Target, the YjcQ protein from Bacillota: MEEFRTIYRILKILREAMEYEEFDTAAISPDTLDISKPKWEQLMAMLVKNGYIEGVTVIPLLGRPAGIKLSHPRITLKGLEYLQENSMMKKAANLAKGIADII

Starting antibody Fv: VH: EVQLVQSGAEVKKPGSSVKVSCKASGGTFSIYYYSWVRQAPGQGLEWMGVIKLSRDTRNYAQKFQGRVTITADESTSTAYMELSSLRSEDTAVYYCARSNDDFDPSGLGYWGQGTLVTVSS VL: NFMLTQPHSVSESPGKTVTISCTRSSGKPRPFFVQWYQQRPGSAPTTVIYENYERPSGVPDRFSGSIDSSSNSASLTISGLKTEDEADYYCQSFDYSSRVLVFGGGTKLTVL

In silico complex, binder last:
């Protein structure tokens, strides 16, 4: 599902950013992620609300999707757990594909 | 299986133009990023620009802005790079390359065989 | 935009380990995503590492990538060197703000 690939990429970028004092927020911009701004705003709001990321402010707007302000976006422990779980599922899927190619 | 097959070598005179083709197979053509990268004899790799049809995305390296045009034809699954006002320093192998996936432009997972363009008087 | 600097050449004996560096020019250290390409004479480049650490299918596990955030650099490490590893190696990254790809100058690996 396209949305989960985008979420996975955001979290991977923010995990790498843990090694640094500075972060270029363009790295997780709608243009970089190749998604529409409305979809990006909804994904960012979901990630913040569900505790996968922090350092992102959701600005409520009447009659439209919430605005997004990127202060110092950071991955949380829950975000790291998500990456760990999905990395294991990706490895399992690749292994199953390799077995099918042999058979 | 992804394959990128490029048009044959060309010899051009200074001041002319060249248009190199790159026919892609394996997957839906319009959703991927197709970059053009050149390599002058004995030199390194130099990115020229990129196209993605489904998003109407085109971006060119500043060095080539105004001389390069990157286009594509979904019906033939073919990307094109045209370089105008050719000079001798444009002599190079020109590669097309496709992104790994449909959403990340940052890496080049698949490469064509290259097209030698020689510019000489 | 930034530049990527690689050593012009490196050499090492079969069975040994070599590390090829890729250093981003000036500025404070910041997140850095690097691809590594291998190019043999007369051939197109092929990916040996993507997204800093990942190997494409078919690339031996003796190829590995790493990041040194404090030095604003990436490295390709090849252990158990074989004569077929002799090639040119390029690092490549992406400038997210200008949306351009940047290549290092390349490193010629000689296996003696």
């Amino acid at each position: 599902m396209e949305e989960f690939r985008t979420i996975y990429r955001i979290l991977k970028i923010l995990r790498e950013a843990m090694e640094y004092e500075e972060f270029d927020t363009a790295a997780i911009s709608p243009d970089t992620l190749d998604i529409s701004k409305p979809k990006w705003e909804q994904l960012m709001a979901m990630l913040v609300k569900n505790g996968y990321i922090e350092g992102v402010t959701v600005i409520p707007l009447l009659g439209r999707p919430a605005g997004i302000k990127l202060s110092h976006p950071r991955i949380t422990l829950k975000g790291l757990e998500y990456l760990q779980e999905n990395s294991m599922m990706k490895k399992a899927a690749n292994l199953a594909k390799g077995i099918a190619d042999i058979i | 299986e992804v394959q990128l097959v490029q048009s044959g070598a060309e010899v051009k005179k200074p001041g002319s133009s060249v248009k190199v083709s790159c026919k892609a197979s394996g997957g839906t053509f319009s959703i991927y990023y197709y970059s053009w990268v050149r390599q002058a004899p004995g030199q390194g790799l130099e990115w020229m620009g990129v196209i993605k049809l489904s998003r109407d995305t085109r971006n060119y390296a500043q060095k080539f802005q105004g001389r390069v045009t990157i286009t594509a034809d979904e019906s033939t699954s073919t990307a094109y790079m045209e370089l105008s006002s050719l000079r001798s320093e444009d002599t190079a192998v020109y590669y097309c390359a496709r992104s790994n996936d449909d959403f990340d432009p940052s890496g080049l997972g698949y490469w064509g065989q290259g097209t030698l363009v020689t510019v000489s008087s | 935009n930034f530049m990527l600097t690689q050593p012009h050449s490196v050499s090492e004996s079969p069975g040994k380990t070599v590390t090829i560096s890729c250093t981003r020019s000036s500025g404070k250290p910041r997140p850095f995503f690097v691809q590594w390409y291998q190019q043999r004479p007369g051939s197109a480049p092929t990916t040996v590492i993507y997204e800093n650490y990942e190997r494409p299918s078919g690339v031996p596990d003796r190829f590995s990538g790493s990041i040194d955030s404090s030095s604003n650099s990436a490295s390709l490490t090849i252990s158990g060197l074989k004569t077929e590893d002799e090639a040119d190696y390029y690092c490549q990254s992406f400038d997210y703000s200008s949306r351009v790809l940047v290549f290092g100058g390349g490193t010629k690996l000689t296996v003696l």

The site spans helices and loops. It has a basic stretch (Arg5, Arg9, Lys12), nonpolar surface (Ile13, Ala17, Tyr20, Ala26, Ala27) and scattered acids, including Glu16, Glu22 and Asp34. Binder residues carry H: or L: for the heavy or light chain and are numbered sequentially along each; target residues have no prefix. Every structure here, and every gain, loss or tie, is computed rather than measured.

## Mutant 1

In CDR-L1, L:Lys28 forms a salt bridge with Glu22, while L:Arg30 grazes Tyr20 and Glu22. What do L:K28H and L:R30Y do together?

Predicted binding is greatly reduced, and the mutant cannot be placed reliably on the target. Removing two positive charges beside Glu22 is a plausible cause, though their effects cannot be separated.

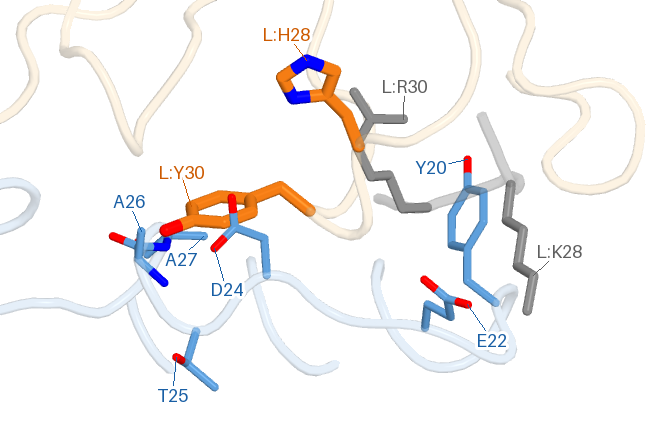
L:K28H and L:R30Y, laid onto the earlier pose near Tyr20 and Glu22, with old side chains gray, new ones orange and target residues blue. Only one of the repeated predictions is pictured each time, with dashes for its possible hydrogen bonds; only those that persist from model to model count as bonds in the text.

## Mutant 2

L:Tyr53 in CDR-L2 lies against Glu16 and hydrogen-bonds to it. How does L:Y53A compare with the starting design?

It comes out behind in the prediction. Alanine makes no lasting contact, and neighboring L:Asn52 also loses its hydrogen bond to Glu16. The tyrosine probably both holds this glutamate and positions it for the asparagine.

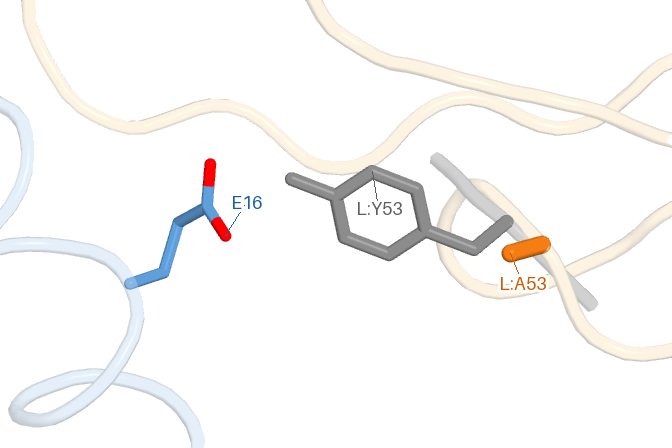
L:Y53A beside Glu16.

## Mutant 3

H:Arg55 in CDR-H2 rests on Asp34, pairing with its charge and hydrogen-bonding to its backbone. What follows from H:R55Y?

The modelled interface deteriorates. Tyrosine still touches Asp34 and finds a hydrogen bond to Glu2, but the binder shifts and H:Lys52 loses its own salt bridge to Asp34. The new bond apparently cannot repay the lost charge pairing.

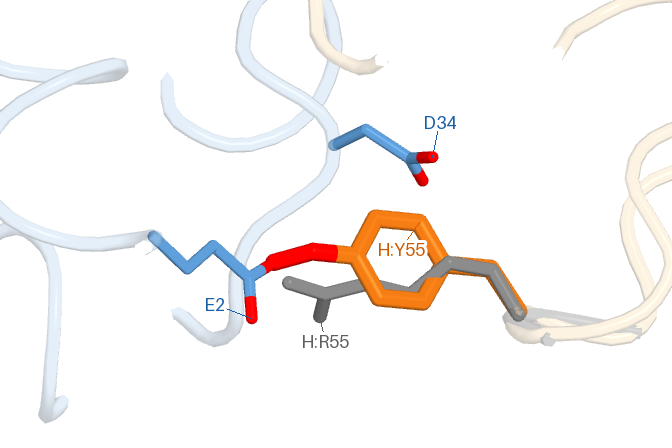
H:R55Y near Glu2 and Asp34, with the old binder laid onto the new pose.

## Mutant 4

What if the same partner of Asp34 becomes small and branched, through H:R55V?

This is also predicted to impair binding. Valine only brushes Asp34. With both a large and a small neutral residue falling behind, arginine's charge and reach seem to be what matter.

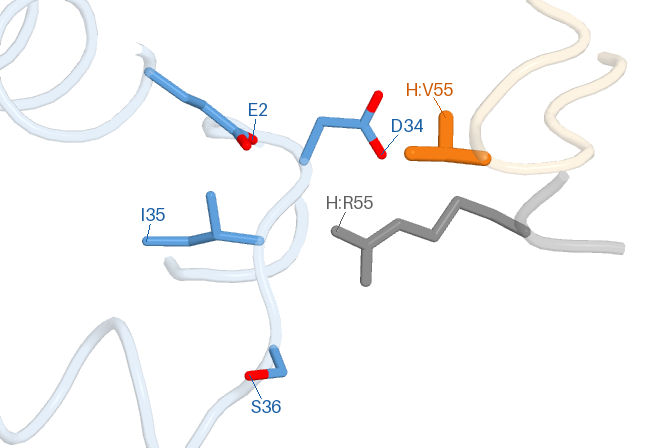
H:R55V with Asp34, Ile35 and Ser36.

## Mutant 5

L:Pro31 in CDR-L1 sits against Ala17, Tyr20 and Phe23. How does L:P31F fare?

Predicted binding is improved, and this becomes the running best. The ring touches Ile13, Glu16, Ala17, Phe23 and Ala27, and the residue's backbone hydrogen-bonds to that of Glu22. L:Phe32 takes over contact with Tyr20. Fuller burial of the nonpolar patch likely explains the gain, helped by a backbone NH that proline lacks.

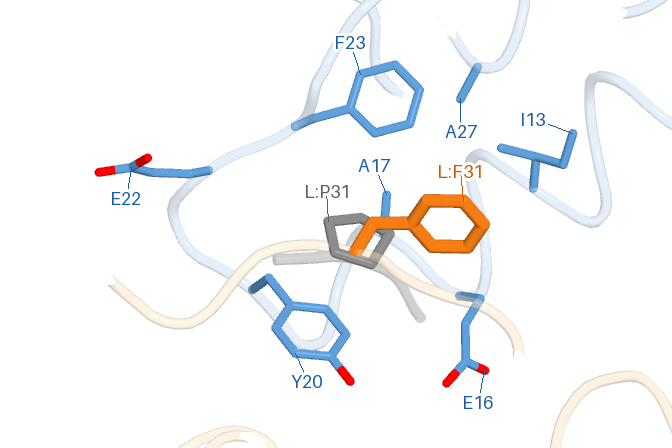
L:P31F among Ile13, Glu16, Ala17, Phe23 and Ala27.

## Mutant 6

H:Lys52 pairs with Asp34, and L:Phe33 covers Arg9, Ile13 and Glu16. What happens when H:K52E and L:F33D make both acidic?

The mutant comes out far behind in the prediction, with no trustworthy placement. H:Glu52 would be expected to repel Asp34, and L:Asp33 would put a charge against Ile13 and near Glu16. Either could be responsible.

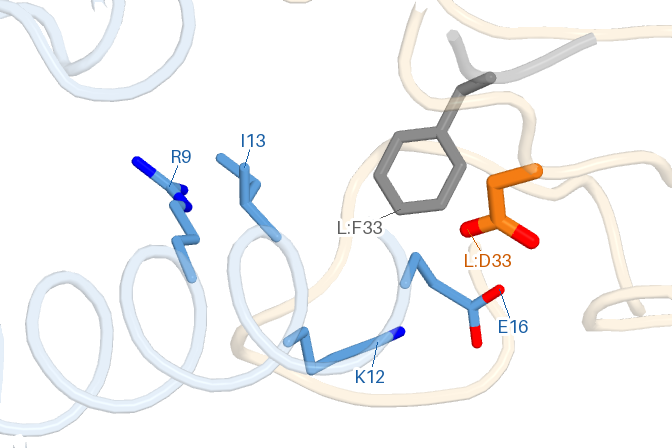
L:F33D with Arg9, Lys12, Ile13 and Glu16.

## Mutant 7

H:Asp104 in CDR-H3 forms a salt bridge with Arg9, while L:Phe31 covers the nonpolar patch. What is the effect of H:D104T with L:F31P?

Predicted binding is reduced. Threonine has no stable contact, and proline retreats to Ala17, Tyr20 and Phe23. Undoing the earlier gain could suffice, so the cost of the salt bridge is unclear.

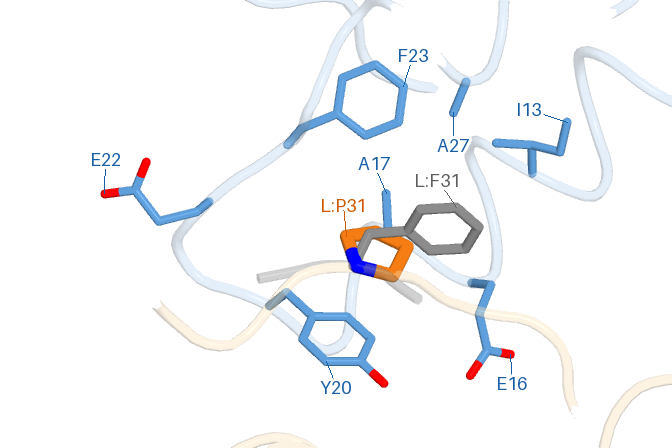
L:F31P near Ile13, Ala17, Tyr20 and Phe23.

## Mutant 8

H:Arg55 holds Asp34, H:Asp102 pairs with Arg5 but lies near the like-charged Glu2, and L:Arg30 touches Glu22. Where do H:R55Y, H:D102Y and L:R30H lead?

The modelled interface deteriorates sharply. H:Tyr55 merely leans on Asp34, H:Tyr102 meets Glu2 and Arg5, and L:His30 moves to Asp24. Losing the salt bridges at the two heavy-chain positions probably hurts, even though H:Asp101 picks up Arg5. Only H:R55Y has also been seen to lose on its own.

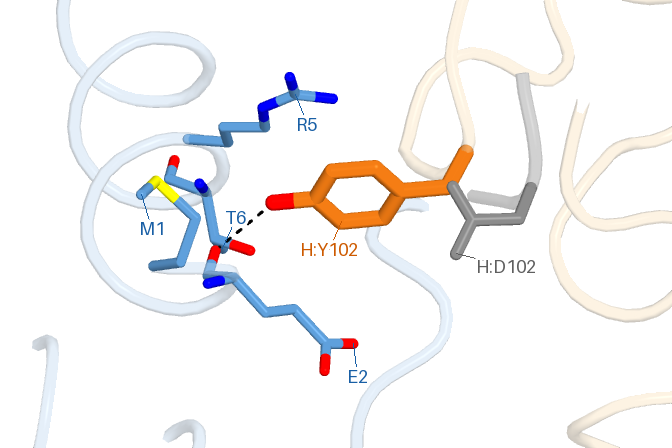
H:D102Y beside Glu2 and Arg5.

## Mutant 9

H:Phe103 lies on Arg5 and Arg9, and L:Arg99 in CDR-L3 hydrogen-bonds to Thr32 and the Asp31 backbone. What comes of H:F103G with L:R99Q?

The pair is predicted to improve binding, and both are carried forward. Glycine scarcely reaches Asp34, while glutamine still touches Asp31 and bonds to Thr32. H:Tyr33 gains a hydrogen bond to Asp34, and H:Pro105 meets Thr32. A less bulky, more flexible CDR-H3 may settle better, but neither substitution is isolated.

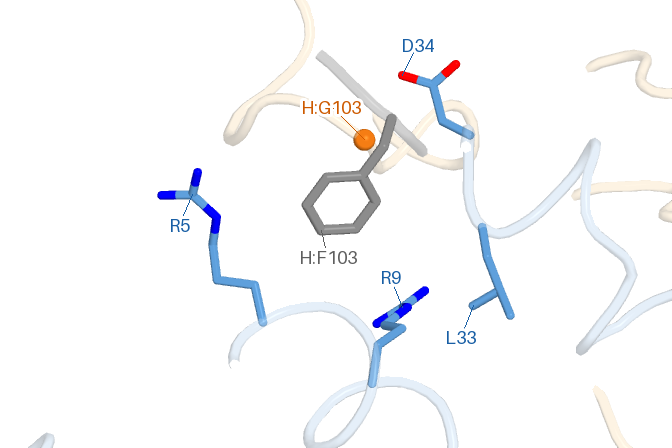
H:F103G with Arg5, Arg9 and Asp34.

## Mutant 10

L:Asp95 in CDR-L3 has no persistent contact with the target. Does lengthening it through L:D95E matter?

Yes, predicted binding is reduced. Glutamate makes no lasting contact either, but L:Phe31 loses its backbone bond to Glu22 and L:Glu51 its salt bridge to Arg9. The effect seems indirect, perhaps through loop shape.

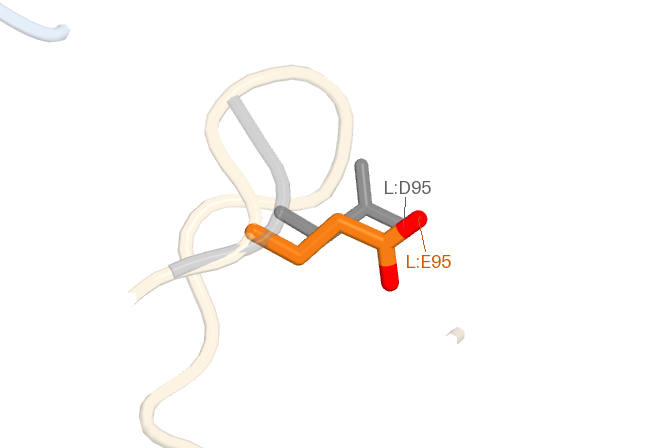
L:D95E, with no target residue close enough to draw.

## Mutant 11

L:Lys28 touches Glu22; L:Phe33 covers Arg9, Ile13 and Glu16; L:Tyr96 rests on Ala26, Ala27 and Thr32. How do L:K28L, L:F33P and L:Y96F fare together?

They come out behind in the prediction. L:Leu28 and L:Phe96 keep the old partners, but L:Pro33 drops out of the interface and L:Phe31 loses Glu22, Phe23 and Ala27. The missing L:Phe33 ring is a reasonable suspect, though unproven.

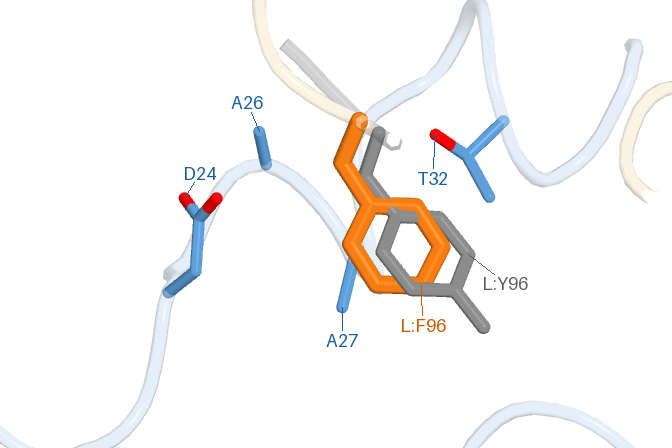
L:Y96F over Ala26, Ala27 and Thr32.

## Mutant 12

L:Arg30 touches Glu22, L:Phe94 has no regular target partner, and L:Tyr96 still rests on Ala26, Ala27 and Thr32. What about L:R30K, L:F94L and L:Y96F?

The modelled interface improves, and all three enter the running best. L:Lys30 spans Glu22 and Asp24, L:Leu94 grazes Thr32, and L:Phe96 keeps tyrosine's contacts. L:Glu54 gains a salt bridge to Lys12, while L:Phe31 trades Glu22, Phe23 and Ala27 for Tyr20. This mutant alone cannot apportion the credit.

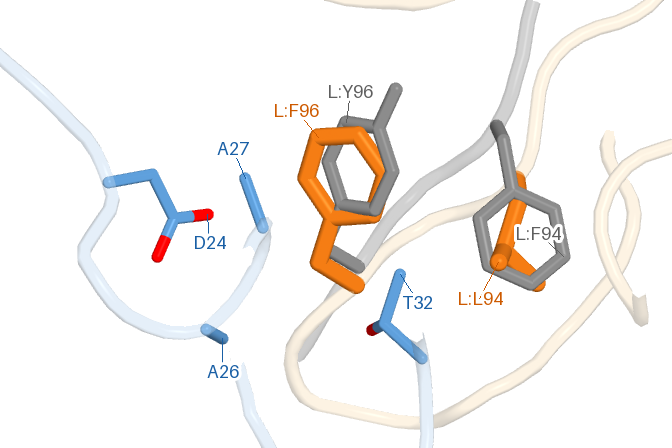
L:Y96F and L:F94L with Ala26, Ala27 and Thr32.

## Mutant 13

L:Phe33 now lies against Arg9 and Ile13. What does adding a hydroxyl through L:F33Y do?

Predicted binding is essentially unchanged, and phenylalanine stays. Tyrosine keeps Ile13 but not Arg9, suggesting that a ring against Ile13 is the main need here.

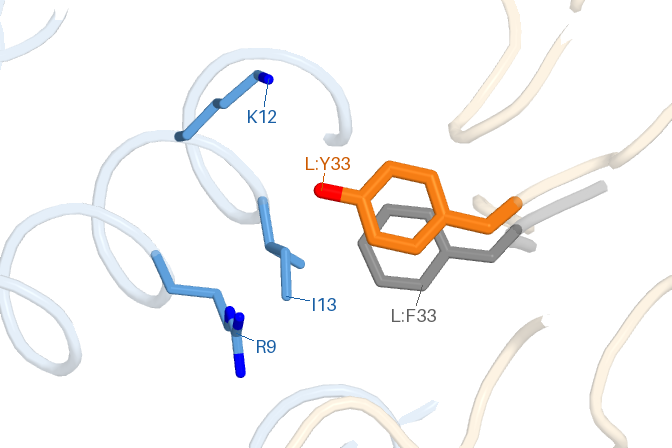
L:F33Y beside Arg9, Lys12 and Ile13.

## Mutant 14

And what does the same addition, L:F96Y, do where L:Phe96 covers Ala26, Ala27 and Thr32?

It is predicted to impair binding, although the ring keeps the same partners. This reversal isolates phenylalanine as the preferred residue in this background. A hydroxyl may be costly to strip of water on so nonpolar a surface.

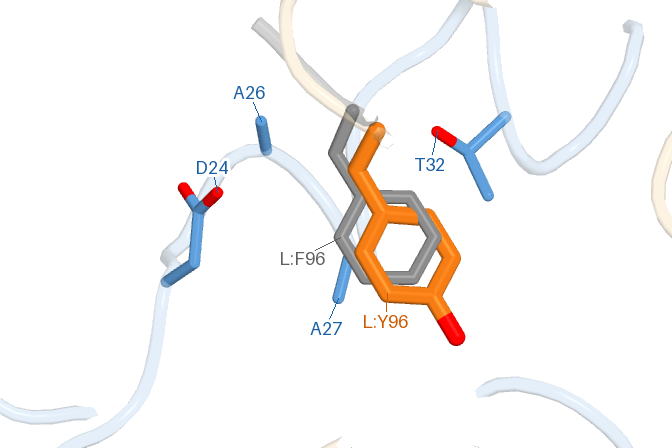
L:F96Y near Asp24, Ala26, Ala27 and Thr32.

## Mutant 15

In the running best, L:Lys28 forms a salt bridge with Glu22. How does L:K28H fare alone?

The mutant comes out behind in the prediction. Histidine holds no contact, L:Lys30 also leaves Glu22, and L:Pro29 slides from Tyr20 to Asp24. Shorter and mostly neutral, histidine probably cannot anchor the loop as lysine does.

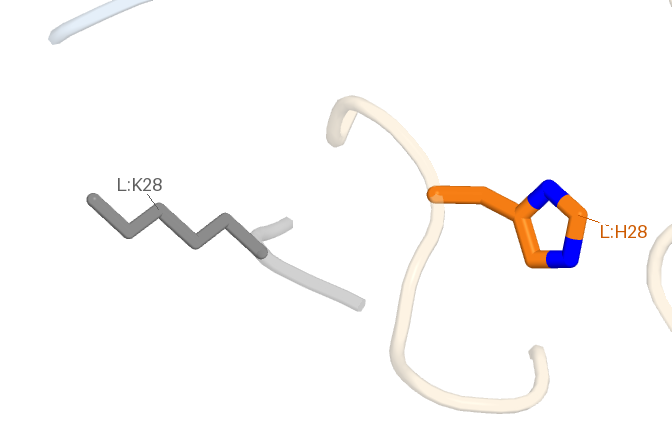
L:K28H, with the old binder laid onto the new pose and no target residue near enough to draw.

## Mutant 16

What happens when L:F96H changes the ring that lies over Ala26, Ala27 and Thr32?

Predicted binding is greatly reduced. Histidine touches the same residues, so its list of partners does not explain the drop. As with tyrosine, a more polar ring seems poorly matched to these methyl groups.

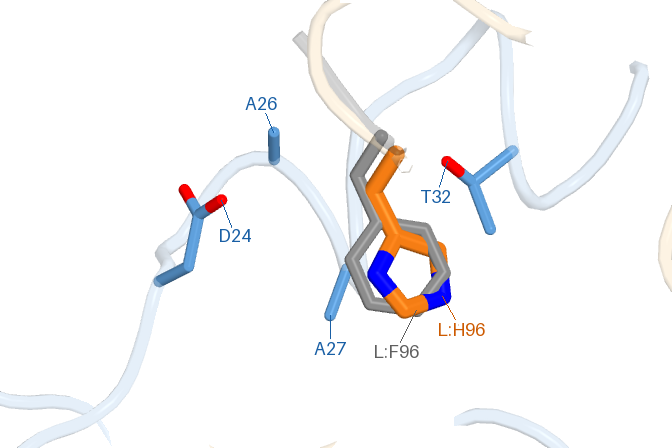
L:F96H against Ala26, Ala27 and Thr32.

## Mutant 17

L:Lys30 lies along Glu22 and Asp24. What is the effect of L:K30T?

The two designs come out about level in the prediction, and lysine is kept. Threonine touches Glu22 and Phe23. This lysine forms no salt bridge, which may be why its charge is dispensable.

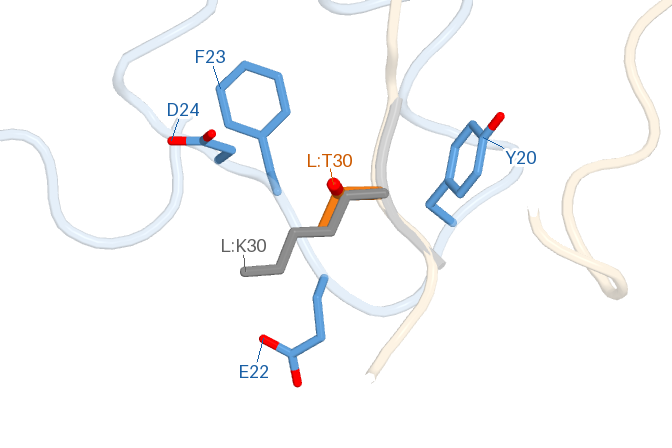
L:K30T with Glu22, Phe23 and Asp24.

## Mutant 18

L:Pro29 sits on Tyr20, while L:Gln99 touches Asp31 and hydrogen-bonds to Thr32. What follows from L:P29N with L:Q99R?

The modelled interface deteriorates severely. Asparagine loses Tyr20, arginine keeps only Asp31, and the salt bridge from L:Lys28 to Glu22 breaks. Earlier designs accommodate L:Arg99, so suspicion falls on losing a proline that may brace CDR-L1, but the two are not separated.

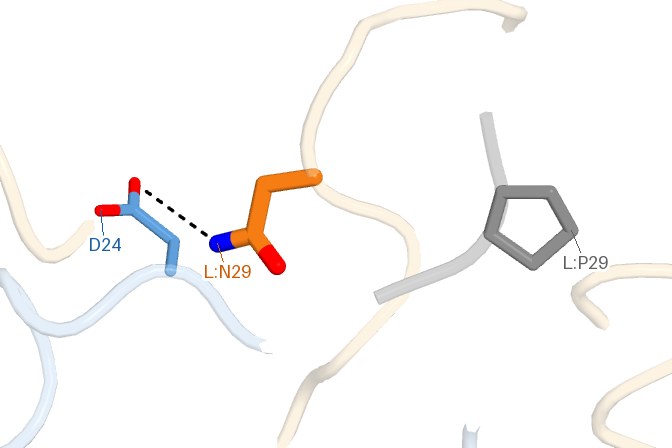
L:P29N near Asp24, with the old binder laid onto the new pose.

## What the target wants

The overall best is mutant 12, which carries H:F103G, L:R30K, L:P31F, L:F94L, L:Y96F and L:R99Q. It comes out far ahead of the start in the prediction, with a confidently modelled interface.

Final design: VH: EVQLVQSGAEVKKPGSSVKVSCKASGGTFSIYYYSWVRQAPGQGLEWMGVIKLSRDTRNYAQKFQGRVTITADESTSTAYMELSSLRSEDTAVYYCARSNDDGDPSGLGYWGQGTLVTVSS VL: NFMLTQPHSVSESPGKTVTISCTRSSGKPKFFFVQWYQQRPGSAPTTVIYENYERPSGVPDRFSGSIDSSSNSASLTISGLKTEDEADYYCQSLDFSSQVLVFGGGTKLTVL

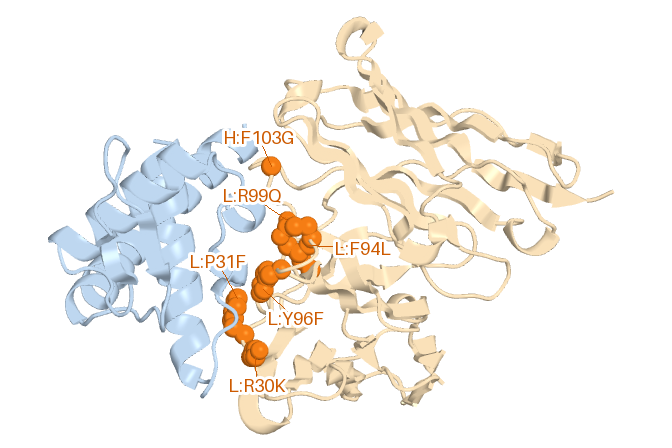
The whole final complex, with the target pale blue, the binder pale orange and side chains that differ from the start as orange spheres.

The predictions favor aromatic rings on the nonpolar surface: L:Phe31 over Ile13, Ala17 and Tyr20, phenylalanine or tyrosine at L:33 against Ile13, and L:Phe96 over Ala26, Ala27 and Thr32.

Around these rings they favor matched polar partners, most clearly H:Arg55 for Asp34, L:Lys28 for Glu22 and L:Tyr53 for Glu16. The best design also pairs H:Lys52 with Asp34, sets H:Asp104, L:Glu51 and L:Glu54 against the basic stretch, and includes L:Pro29, H:Gly103 and L:Gln99, though none of these is tested alone. L:30 accepts lysine or threonine.

The predictions argue against neutral replacements for H:Arg55 or L:Lys28, trimming L:Tyr53, and polar rings at L:96. They also favor keeping L:Asp95, since even a conservative substitution with no direct contact can reduce predicted binding.